Reading a minibinder's interface with a bacterial PIN domain protein

A methionine, with its flexible, sulfur-bearing side chain, sits among leucines and isoleucines on our target, a bacterial PIN domain-containing protein. The site around it is built mostly from helices and loops.

Target sequence: MTVGPFLADTHVILWSISDDRRLSEHHRAILASEAVVFASAASAWEIAIKRSIGKLNVPDDLTTLLPKMQFQPLAVTFQHANAVGGLPHHGDPFDRLLIAQAQVEKLSILTADPHFARYDVALA

Starting 70-residue minibinder: MTYQEVLKEMYRKKKKEGASLRERLLEASQALQKYARDNGYSSEDALKEAIKAFLKFVDDYVIPERAAEQ

Here is the predicted structure of the unmutated complex.
Amino acid sequence: MTVGPFLADTHVILWSISDDRRLSEHHRAILASEAVVFASAASAWEIAIKRSIGKLNVPDDLTTLLPKMQFQPLAVTFQHANAVGGLPHHGDPFDRLLIAQAQVEKLSILTADPHFARYDVALA
Amino acid sequence: MTYQEVLKEMYRKKKKEGASLRERLLEASQALQKYARDNGYSSEDALKEAIKAFLKFVDDYVIPERAAEQ
């Protein structure tokens, strides 16, 4: 049972479009399935930042790439942004926004980052 | 082999195996990146070339193929 819908964190998105061994077999199986997998505009924003400071070399048309890779775009809403303020802990603002989106939209986050487990959010 | 031939070969292989569209596309992209690395490109260059070639492959091959299949 189960199984989605999912929200991919930024690293899972990037690892899936590259030949990166850090993408786990579990996440590969989910991505190979028919499950709905969202990619957040927050991840697109994080990628744009990393590109602008030289940490990532990707084309400007990444937003075109993600739907062609069968990710569903997920916009950031005022409800998502406001929900960030209710999260415990401190941390990376991009990750906190993804967590808030997952809580509001009832999504399971695909992530290899153990710090997500500190939040009340479904993880895969 | 050209980049487009690498993409098409893996996409078709995975399609014959019954793979979902997303799996076919992911595997094709990964095959091109490996090919580029094996032929002397850096990992950064391999990713950049894979994204560029992949966008072209989707537009020129995958979309028309799916339209023809209804």

Every structure and effect described here comes from modelling the interface, not from measurement. Each trial mutates the parent sequence, meaning the best binder design so far.

Trial 1. Q: What does R22K do in the binder's helix 2? A: Predicted binding is reduced. R22 hydrogen-bonds to the backbone of target L31, S33, A35 and Q70, whereas the lysine variant cannot be placed reliably. Lysine keeps the charge, but its amine probably cannot reproduce the network made by arginine's broad guanidinium group.

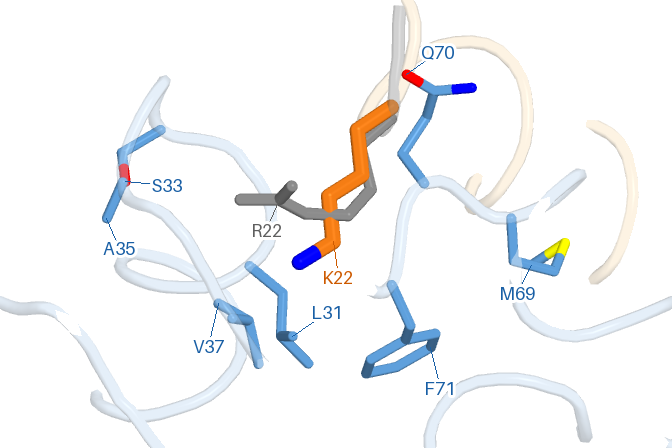
R22K overlaid on the parent pose near target L31, S33, A35 and Q70, with the old side chain gray, the new one orange and target residues blue. Each close-up shows one of several predicted models, with close polar atoms joined by dashes; the text goes by what most predictions agree on, which may be fewer bonds.

Trial 2. Q: How do L25M and R37E fare together in helix 2? A: The calculation disfavors them. In the parent, L25 only grazes target K68, M69 and Q70, while R37 forms a salt bridge with target D19. The variant's pose is uncertain. Glutamate might repel D19, but the two mutations cannot be judged separately.

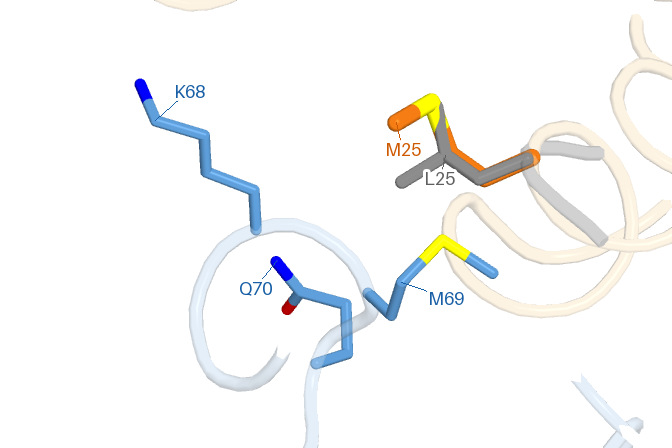
L25M overlaid on the parent pose beside target K68, M69 and Q70.

Trial 3. Q: And L26T, on the same helix? A: It is predicted to diminish binding. L26 rests against target S16, L31 and M69, and no dependable complex emerges with threonine. A shorter, more polar side chain probably covers this largely oily patch poorly.

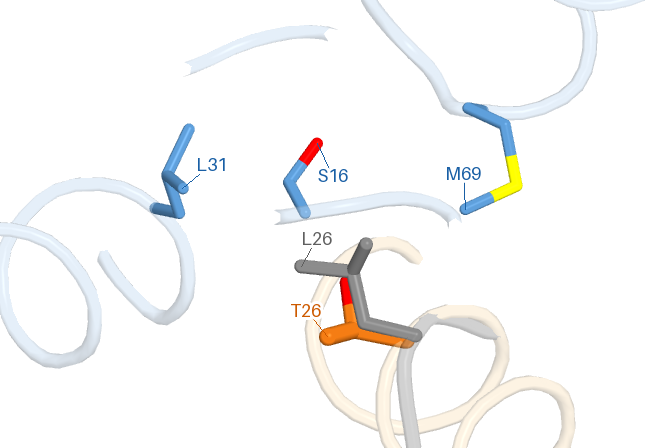
L26T overlaid on the parent pose near target S16, L31 and M69.

Trial 4. Q: What follows from I51T in helix 3? A: Predicted binding is greatly improved, and T51 enters the parent sequence. Like isoleucine, threonine touches target P59 and L65. Binder L47 now reaches target P59 and binder L55 reaches target T64, although binder L26 leaves target S16. The smaller residue may let helix 3 settle closer.

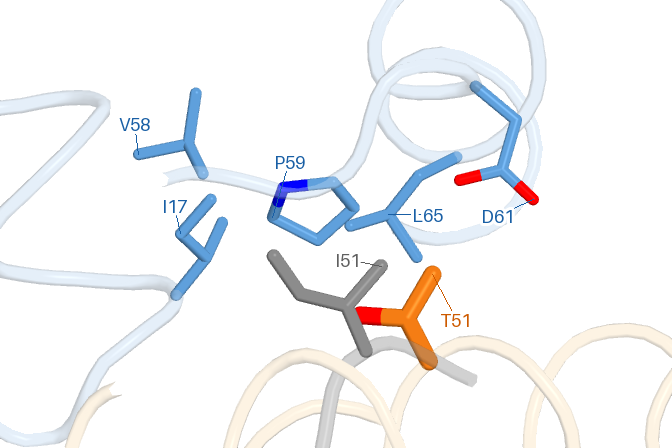
I51T with target P59, D61 and L65.

Trial 5. Q: What if E44R reverses a charge in helix 3? A: Predicted binding is reduced. Arginine still touches target N57 but loses glutamate's hydrogen bond to it. Binder K48 also loses its bond to N57, and binder R22 its bond to the backbone of target Q70. Glutamate's ability to accept a hydrogen bond may suit this spot better.

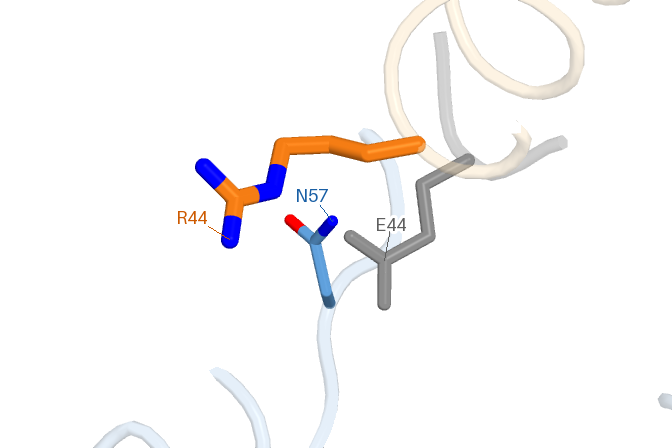
E44R beside target N57.

Trial 6. Q: How does E23D in helix 2 compare? A: It is strongly disfavored by the calculation. E23 lies against target A32, while the aspartate variant has no clear placement. The charge is the same, so the loss of reach is a plausible cause.

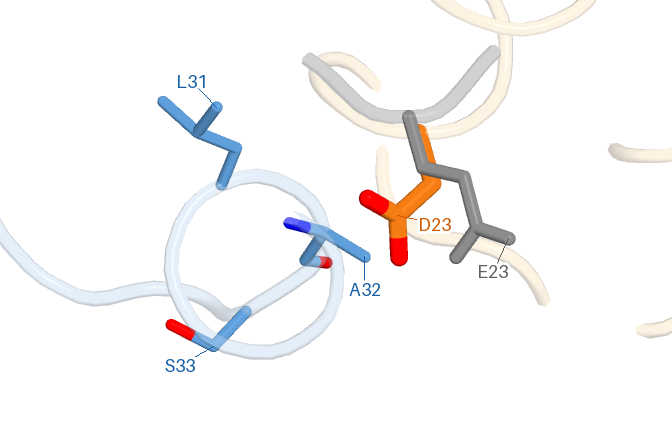
E23D overlaid on the parent pose near target L31, A32 and S33.

Trial 7. Q: What do K48V and D59W do in helix 3? A: They are predicted to diminish binding sharply. In the parent, K48 hydrogen-bonds to target N57 and D59 pairs with the charge of target K68. Neither replacement offers the same chemistry, and the pose becomes unreliable. Either loss could be responsible.

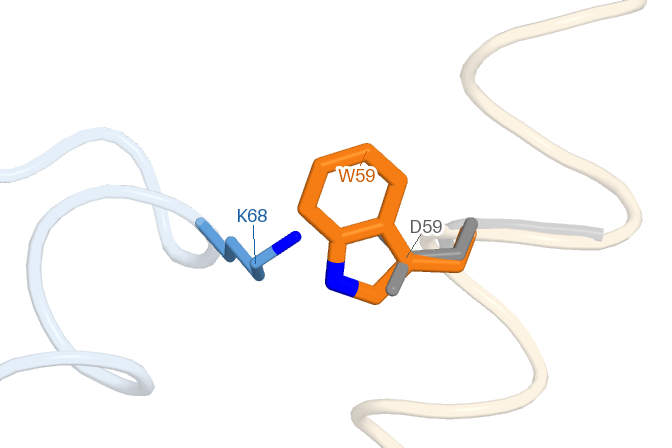
D59W overlaid on the parent pose beside target K68.

Trial 8. Q: What happens when E23D comes with L25I in helix 2? A: Predicted binding is greatly reduced. Parent E23 meets target A32 and L25 sits at the fringe of the interface, but the variant's contacts cannot be trusted. E23D alone carries a large penalty, so we learn only that L25I does not rescue it.

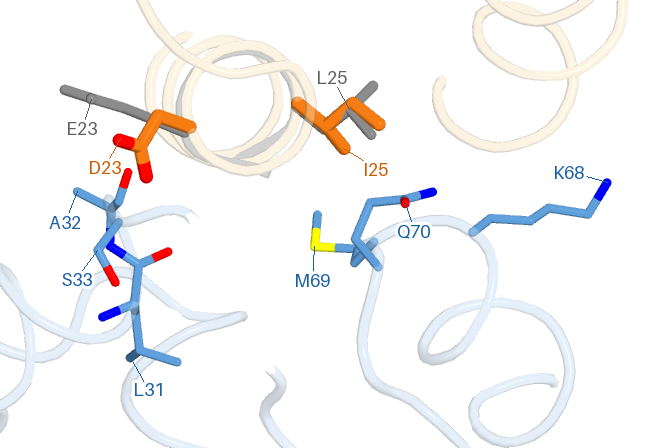
E23D and L25I overlaid on the parent pose near target A32, K68, M69 and Q70.

Trial 9. Q: Where do E44L and V58E, both in helix 3, take us? A: The calculation strongly disfavors the pair and finds no convincing arrangement. Leucine cannot make E44's hydrogen bond to target N57. Glutamate might attract target K68, but it replaces a valine that lies against that lysine. The cost cannot be assigned to either mutation alone.

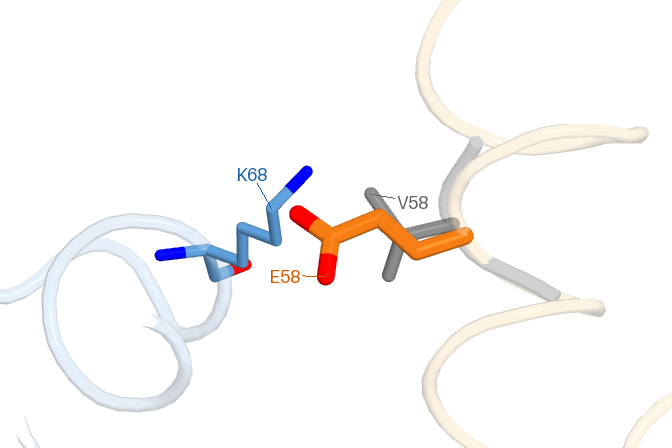
V58E overlaid on the parent pose beside target K68.

Trial 10. Q: What about E23Y in helix 2? A: It is predicted to boost binding and is carried forward. Tyrosine keeps the contact with target A32, although binder K48 loses its hydrogen bond to target N57. The ring may cover alanine's methyl group better, which fits the idea that aspartate is too short.

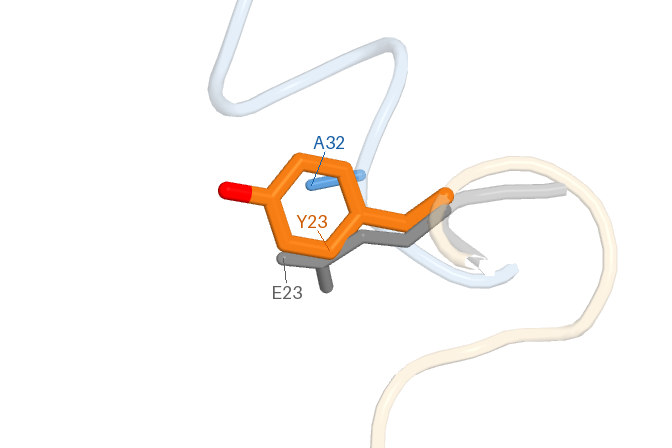
E23Y beside target A32.

Trial 11. Q: How does the design respond to F54A in helix 3? A: Predicted binding is improved, and A54 joins the parent sequence. Phenylalanine touches target L65, K68 and M69, whereas alanine reaches only L65. Binder L47 shifts from target S18 to target V58, binder Q33 also leaves S18, and binder E44 loses its hydrogen bond to target N57. Less bulk may ease the fit, but the contacts do not explain the gain.

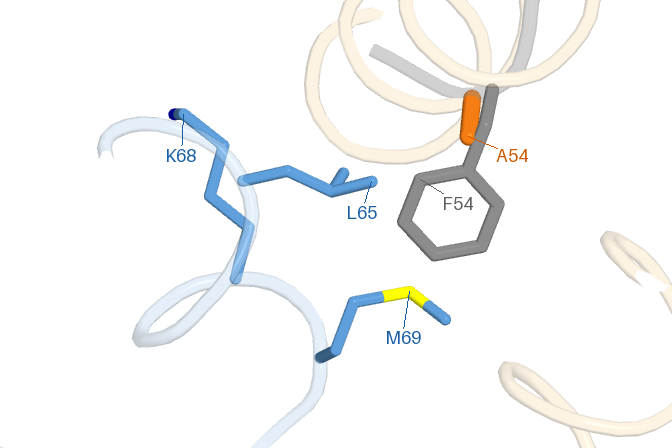
F54A with target L65, K68 and M69.

Trial 12. Q: What comes of R22M in helix 2 with T51S in helix 3? A: Predicted binding is greatly reduced, and no trustworthy pose remains. Methionine cannot donate R22's hydrogen bonds to the target backbone. Serine lacks the methyl group of T51, which sits against target P59, D61 and L65. Both mutations may contribute.

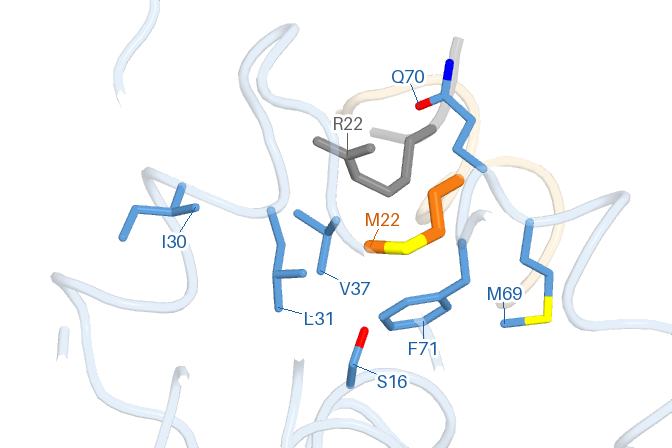
R22M near target L31, V37, Q70 and F71.

Trial 13. Q: How do E27K and Q30H fare in helix 2? A: The calculation favors them, and both are kept. Histidine, like glutamine, hydrogen-bonds to the backbone of target S16 and lies against target D19. Binder position 27 makes no lasting contact before or after. A more positive surface near D19 might help, but the contacts give no clear reason and neither mutation is tested alone.

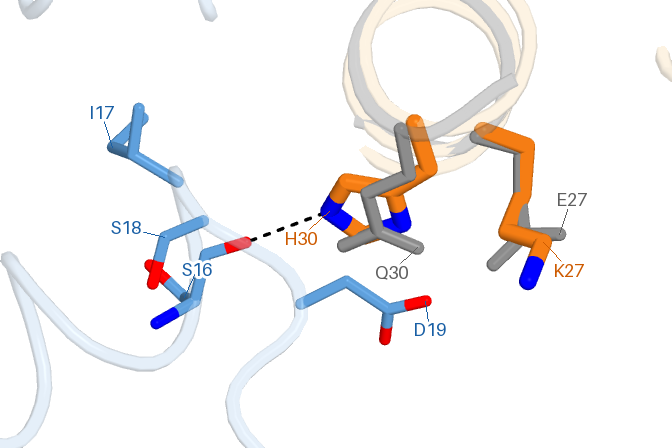
E27K and Q30H with target S16, I17, S18 and D19.

Trial 14. Q: And L26Y with H30V, also in helix 2? A: They are predicted to diminish binding substantially. Tyrosine trades leucine's nonpolar contacts with target I17 and M69 for contact with target S16 and hydrogen bonds to target D19 and R28. Valine still touches D19 but loses the backbone bond to S16, and binder L47, K48 and A54 give up contacts. The new hydrogen bonds apparently cannot repay these combined losses.

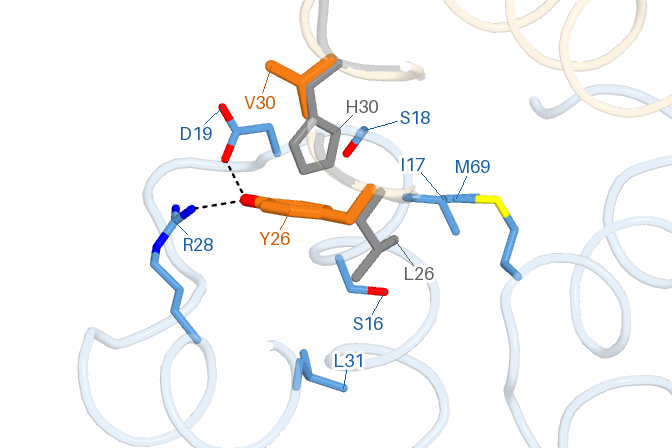
L26Y and H30V with target S16, I17, D19, R28 and M69.

Trial 15. Q: What does R22G do in helix 2? A: It is disfavored by the calculation. R22 now bonds to the backbone of target I30, L31, S33, A35 and Q70, while glycine merely brushes target K68, M69 and Q70. Binder S20 and the backbone of binder Y23 form new hydrogen bonds to Q70, which seem insufficient to replace arginine's network.

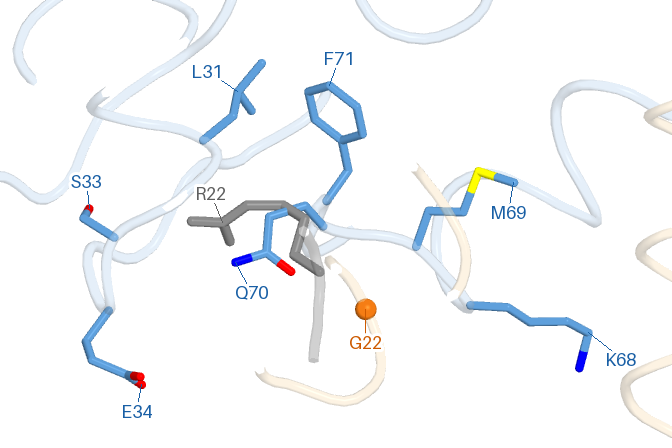
R22G near target L31, S33, M69 and Q70.

Trial 16. Q: What is the effect of L21Q in helix 2? A: Predicted binding is essentially unchanged, and the parent sequence keeps leucine. Both side chains lean on target Q70, suggesting that this contact tolerates polarity.

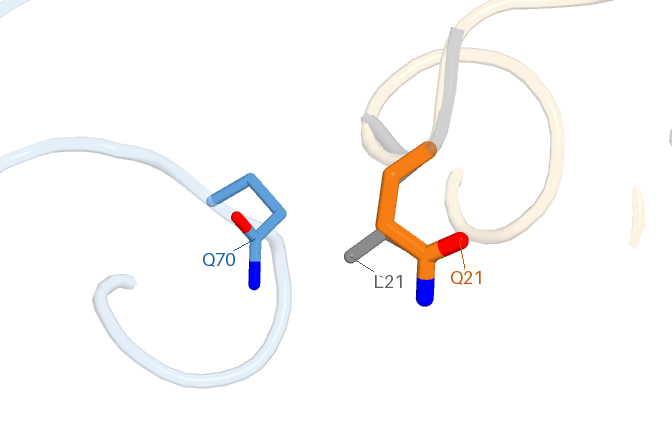
L21Q beside target Q70.

The best design overall carries E23Y, E27K, Q30H, I51T and F54A, and its predicted binding is greatly improved over the start, with a confidently modelled interface.

Final sequence: MTYQEVLKEMYRKKKKEGASLRYRLLKASHALQKYARDNGYSSEDALKEATKAALKFVDDYVIPERAAEQ

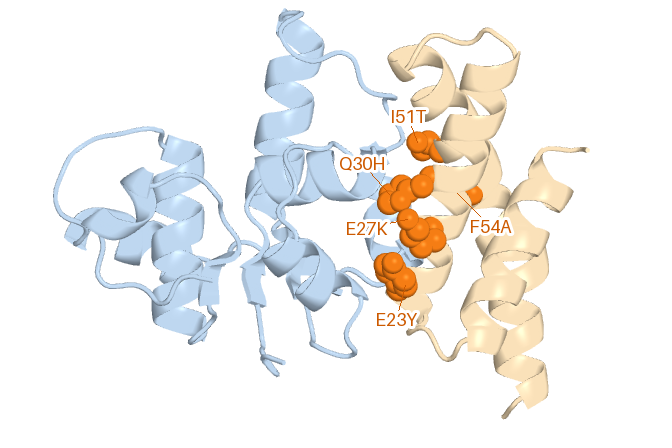
The final complex, with the target pale blue, the binder pale orange and side chains that differ from the start as orange spheres.

So what does this target want? On binder helix 2, the predictions favor arginine at 22 to bond with the target backbone, tyrosine at 23 over target A32, and leucine at 26 against target I17 and M69. A hydrogen-bonding histidine at 30 is favored together with lysine at 27. On helix 3, they favor small residues, threonine at 51 and alanine at 54, facing target L65. The best design also keeps binder E44 beside target N57, and binder L55, V58 and D59 around target K68.

The predictions argue against replacing binder R22, shortening position 23 to aspartate, or placing threonine at 26 or arginine at 44. Mutations at binder positions 37, 48, 58 and 59 also deserve caution, although that evidence comes only from paired changes.